The target is a protein-glutamate methylesterase from the Fulvivirgaceae, possibly just one domain of the full protein. Its site is made of loops and short stretches of helix, combining an aromatic patch, exposed glycine-rich backbone and a cluster of arginines. The binder is a 64-residue helical miniprotein that meets it with its first and third helices. All structures and effects described here come from prediction rather than measurement, and real binding may differ.

Target sequence: MMLNDFFVVGIGASAGGHAALKEFFENLSRDTNAAFIIVTHLARDRVSQLPTILSKFAPMPVVRLSGKDSLQSRHIYVLPENAMATVEQGVVHLQARSSTERVNHAVDVFLRSLAKDAGNRAIGVIFSGGGNDGAQGVKCIHDQGGKVLVQAPASASFSWMPTSAIESDSPDLILSPAKLAQAFPDVMYATE

Starting binder sequence: MIDEEEEDKEMYKKNKNFFEAVSKELGMTEEEVDELFRNHTAEETYEIFENLSEEREERELARQ

Each mutant is made from the running best and compared with it, and every replacement is in the binder.

The first mutant is E58Y. In the third helix, Glu58 forms a salt bridge with the target's Arg46, hydrogen-bonds to the backbone of its Gln49 and rests against its Ile53. The model expects binding to fall sharply. No reliable pose emerges, perhaps because a neutral ring cannot replace the carboxylate's polar contacts.

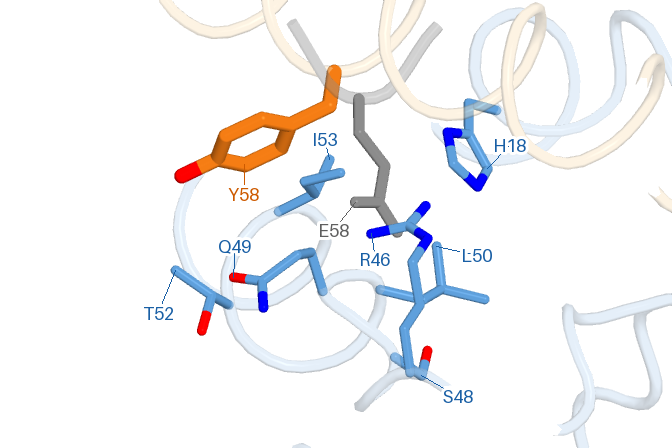
E58Y near the target's Arg46, Gln49 and Ile53, with the old side chain gray, the new one orange and target residues blue, as in all close-ups. Throughout, dashed lines are the polar contacts of just the one model drawn; the text follows the consensus of the predictions, so the two can differ.

F18L moves to the first helix, where Phe18 lies against the target's Ala15, Gly130, Phe158 and Trp160. The predicted call is much weaker binding. The model cannot place this binder with confidence. Leucine is still hydrophobic, but probably lacks the broad, flat face that suits this aromatic patch.

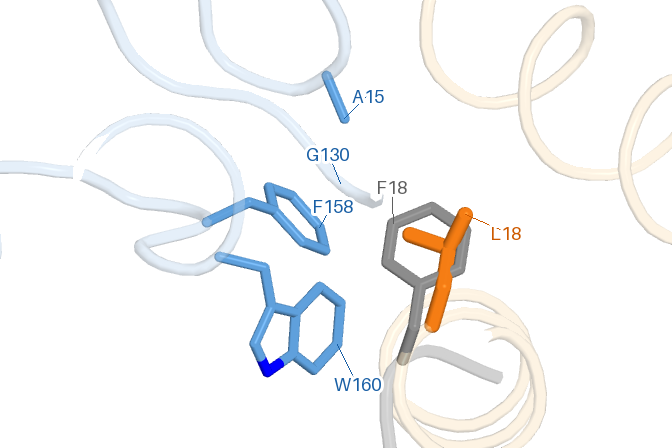
F18L with the target's Ala15, Gly130, Phe158 and Trp160.

F18V puts a smaller, branched side chain in place of the same ring, facing the same patch. In the prediction, this looks like a long step backward. The pose is again uncertain, which suggests that hydrophobicity alone is not enough here.

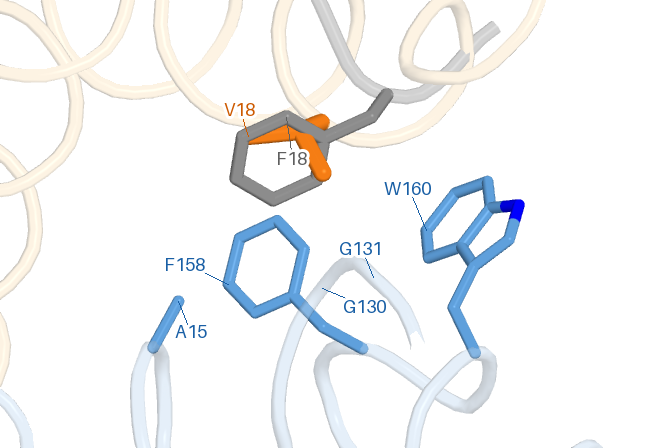
F18V, laid onto the earlier design's pose, with the target's Ala15, Gly130, Phe158 and Trp160.

A62F sits near the end of the third helix, where the backbone of Ala62 hydrogen-bonds to the target's Lys56. Predicted binding strength is lower than for the running best. The new ring reaches the target's Ile53, but the hydrogen bond disappears, so the added bulk may shift the helix end.

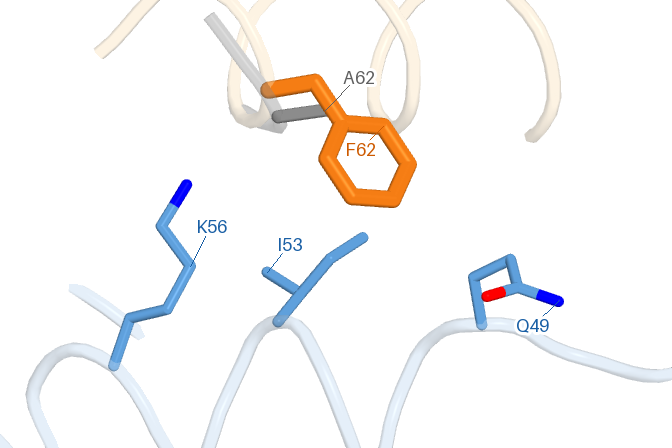
A62F with the target's Gln49, Ile53 and Lys56.

E25T changes Glu25, a first-helix residue that leans on the target's Phe158. The model expects binding to rise, and this mutant becomes the running best. Thr25 touches the same ring, so the contacts alone do not explain the gain. A small, uncharged side chain may simply be a better neighbour for a nonpolar surface.

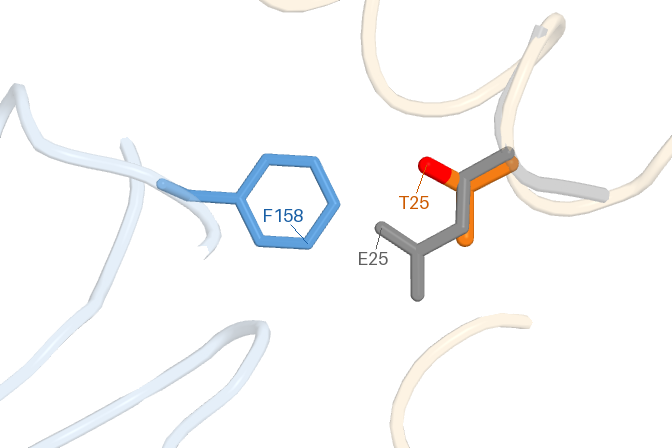
E25T beside the target's Phe158.

E47D+E58M alters two third-helix glutamates. Glu47 pairs with the target's Arg44 and Arg97 and lies along its Arg102. Glu58 holds the target's Arg46 and now hydrogen-bonds to its Ser48 and the backbone of Gln49 and Leu50. The call from the model is a large loss of binding, with no dependable pose. Aspartate shortens the reach and methionine removes a charge, and either could be responsible.

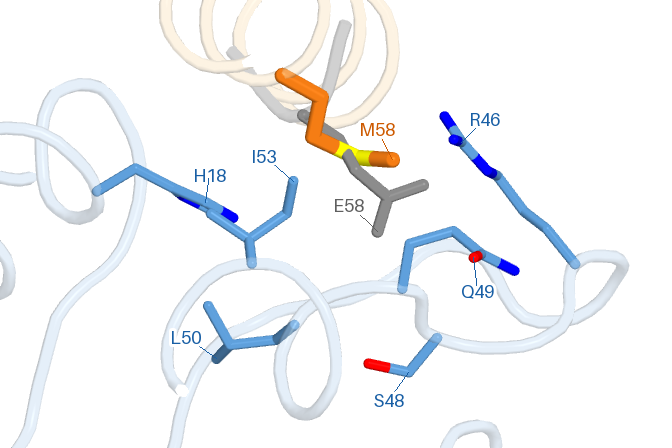
E58M with the target's Arg46, Ser48, Gln49 and Leu50.

F18V+E43D replaces Phe18 on the aromatic patch together with Glu43, which lies against the target's Arg102 and Val103. As modelled, this mutant is a major setback, and its placement is unresolved. F18V did much the same alone, so we learn little about E43D.

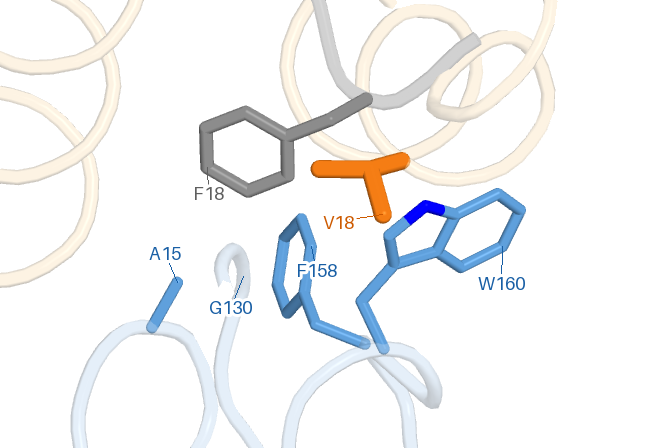
F18V with the target's Ala15, Gly130, Phe158 and Trp160.

A21I+E47K changes Ala21, which sits against the target's Phe158 and Trp160, and Glu47, the partner of its Arg44 and Arg97. Binding is predicted to be far weaker than for the running best. No convincing complex forms. A lysine among arginines should be repelled, though a contribution from the isoleucine cannot be excluded.

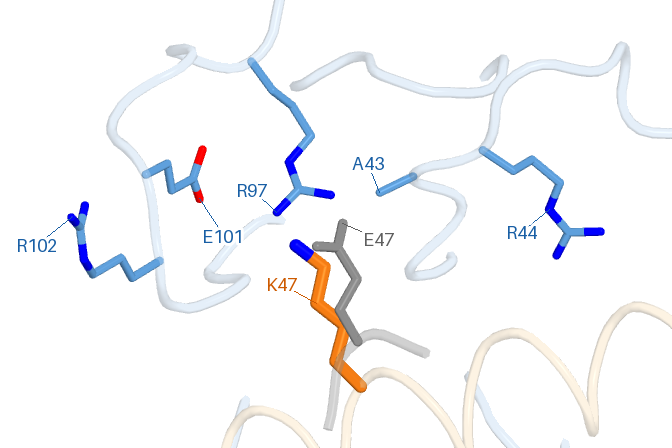
E47K with the target's Arg44, Arg97 and Arg102.

T41D lies in the loop before the third helix, where Thr41 has no lasting contact with the target. The model expects binding to fall. Asp41 does form a salt bridge with the target's Arg102, so the contacts leave the loss unexplained. An extra ion pair does not guarantee a better design.

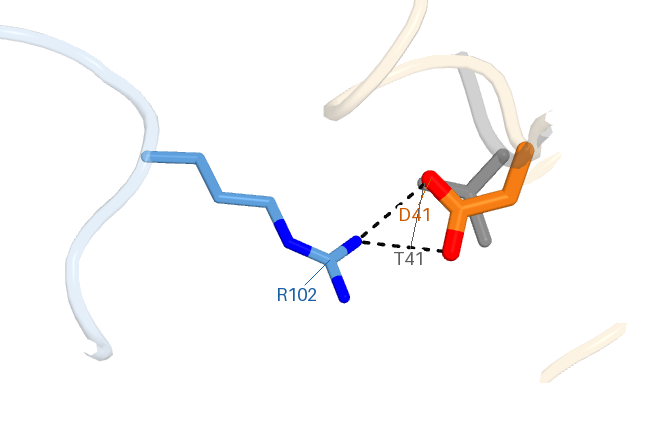
T41D beside the target's Arg102.

N15L+F18N replaces Asn15, which only grazes the target's Gly131, along with Phe18 on the aromatic patch. The prediction calls for greatly reduced binding. Both new residues touch the target's Trp160, but position 18 loses its other partners, and the binder's Ala21 and Val22 leave the patch. The first helix seems to settle differently. That fits the other losses of Phe18, although the two replacements are not separated here.

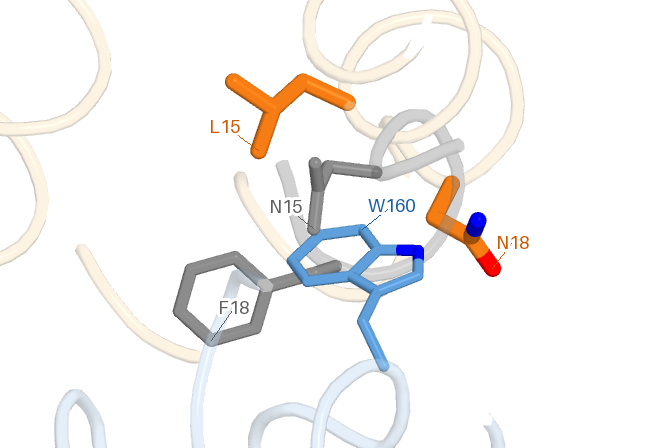
N15L+F18N at the target's Trp160, with the old binder laid onto the new pose.

E44D shortens Glu44, which both lies against the target's Arg102 and forms a salt bridge with it. Honestly, the computed result looks much worse, and the model finds no pose it trusts. The charge is unchanged, so glutamate's extra reach probably matters, though aspartate's poorer fit in helices could also contribute.

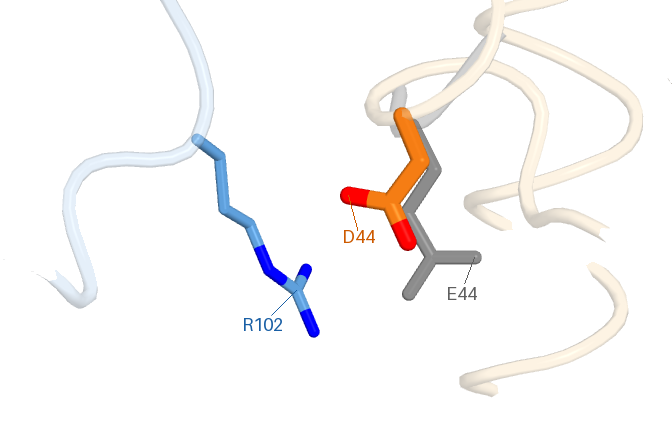
E44D beside the target's Arg102.

N17G+S53V changes two residues that hardly meet the target. Asn17 brushes the target's Trp160, while Ser53, in the third helix, brushes its Ala15, Gly16 and Phe158. Predicted binding is stronger than for the running best, so both replacements are carried forward alongside E25T. Gly17 stays marginal, whereas Val53 packs against the target's Ala15 and Phe158, and a few contacts near the binder's C-terminus drop away. Better filling of that nonpolar gap is a plausible reason, but neither replacement is tested alone.

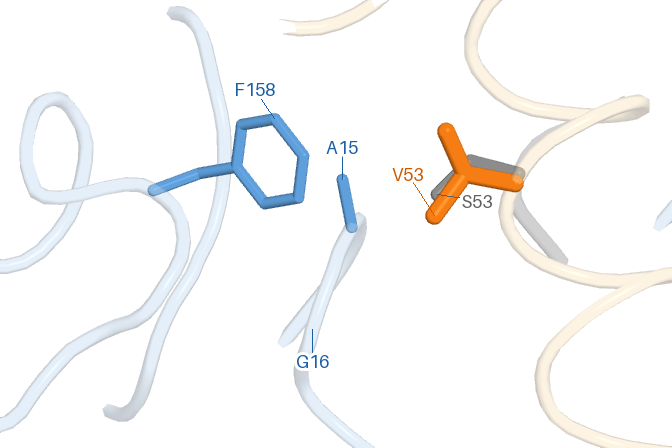
S53V with the target's Ala15, Gly16 and Phe158.

E47W returns to Glu47, which pairs with the target's Arg44 and Arg97 and rests on its Arg102. The model expects a steep drop in binding. The tryptophan only skims the target's loop from Glu101 to Asn104, and the salt bridges at this position vanish. The binder's Glu43 and Glu44 also lose packing. Despite new contacts elsewhere, the arginine cluster appears to need a well-placed acid here.

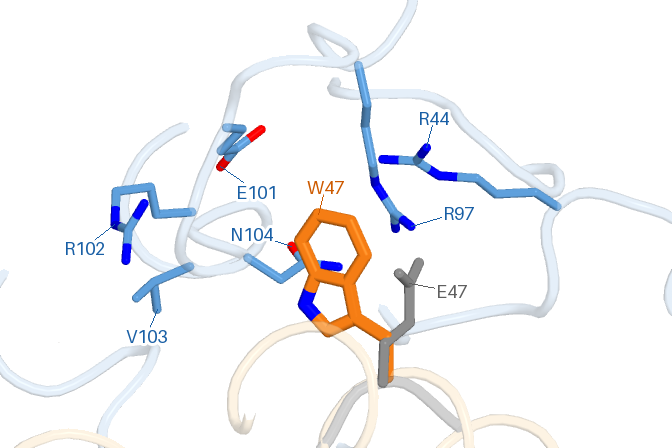
E47W with the target's Arg44, Arg97 and Glu101 to Asn104.

A21L enlarges Ala21, next to the target's Phe158 and Trp160. The predicted call is essentially no change in binding, and the running best keeps its alanine. Leucine touches the same rings. The binder's Phe18 loses the target's Ala15 and Thr25 loses its Phe158, while the third helix gains some contacts and sheds another, so the changes may roughly cancel.

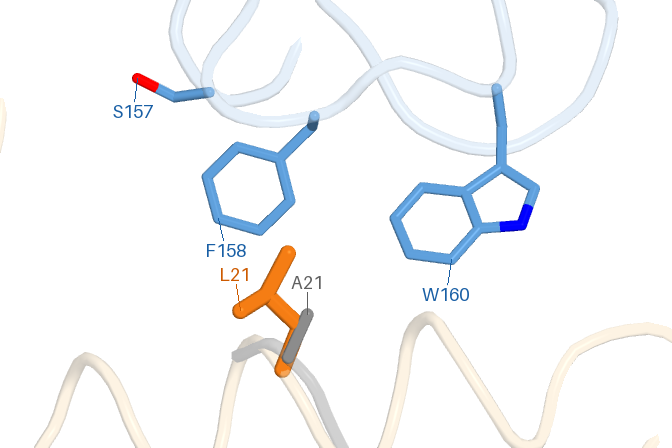
A21L with the target's Ser157, Phe158 and Trp160.

E58V+L61I replaces Glu58, with its polar links to the target's Arg46, Ser48 and Gln49, and Leu61, which lies on the target's His18 and Ile53. In the model, this looks like a step backward. Ile61 keeps the leucine's partners, while Val58 still packs against the target's Gln49 and Ile53 but makes none of the polar links. Their loss is a likely cause, in line with the other Glu58 mutants, although L61I may contribute.

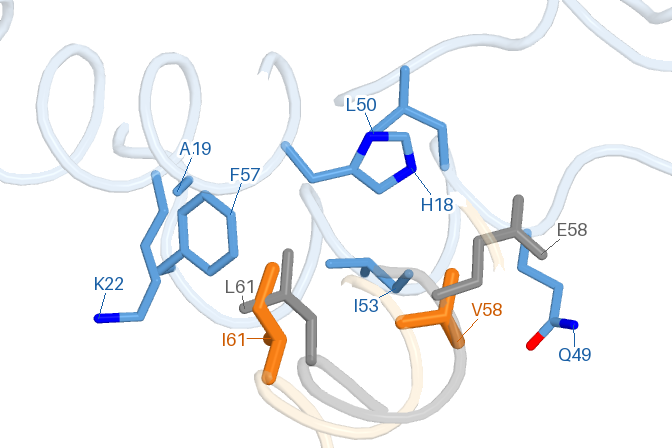
E58V+L61I with the target's His18, Gln49, Leu50 and Ile53.

V22T+E57R changes Val22, which touches the target's Phe158, and Glu57, which hydrogen-bonds to the backbone of the target's Gly16, Gly17 and His18. Computed binding strength falls far below that of the running best, and no pose is credible. Backbone amides at the start of a helix suit a carboxylate, and arginine cannot accept their hydrogen bonds. That is a likely explanation, but the more polar Thr22 may share the blame.

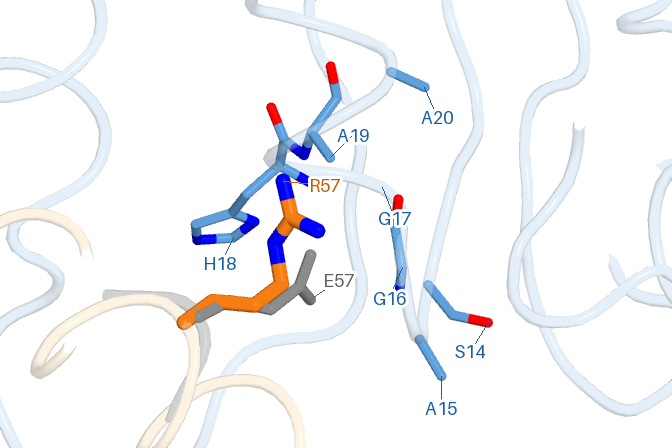
E57R, laid onto the earlier design's pose, with the target's Ser14 to Ala20.

The best design overall is the starting binder with N17G+E25T+S53V. Its interface is modelled with confidence, and it is predicted to bind far better than the start.

Final binder sequence: MIDEEEEDKEMYKKNKGFFEAVSKTLGMTEEEVDELFRNHTAEETYEIFENLVEEREERELARQ

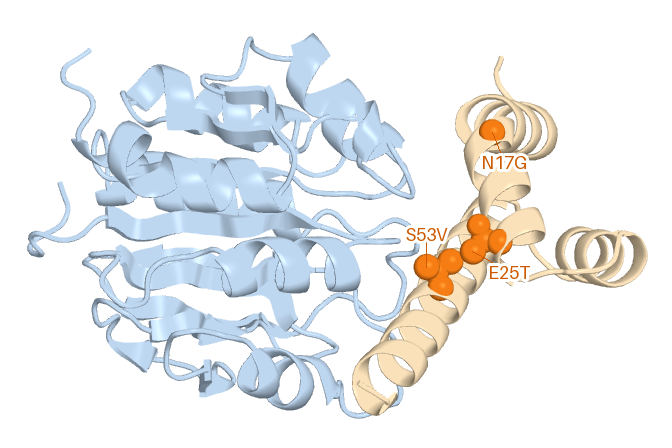
The final complex, with the target pale blue, the binder pale orange and the side chains that differ from the start as orange spheres.

At the target's Phe158 and Trp160, the predictions favor a phenylalanine at binder position 18, surrounded by compact, uncharged side chains: Ala21, Val22, Thr25 and Val53. Leucine is tolerated at position 21 without benefit, and the support for Val53 is shared with Gly17.

Along the third helix, they favor full-length glutamates. The binder's Glu44 serves the target's Arg102, Glu47 its Arg44 and Arg97, and Glu58 its Arg46 and the nearby backbone. Glu57 meets the target's glycine-rich backbone, though it is only tested in a double mutant. The binder's Glu50 and Glu54 also engage the target's His41 and Arg46, respectively, but are never varied.

The predictions argue against trading the ring at position 18 for a smaller side chain, shortening Glu44, or giving up the negative charge at 47, 58 and probably 57. They also discourage phenylalanine at 62 and aspartate at 41, where a new contact comes with weaker predicted binding.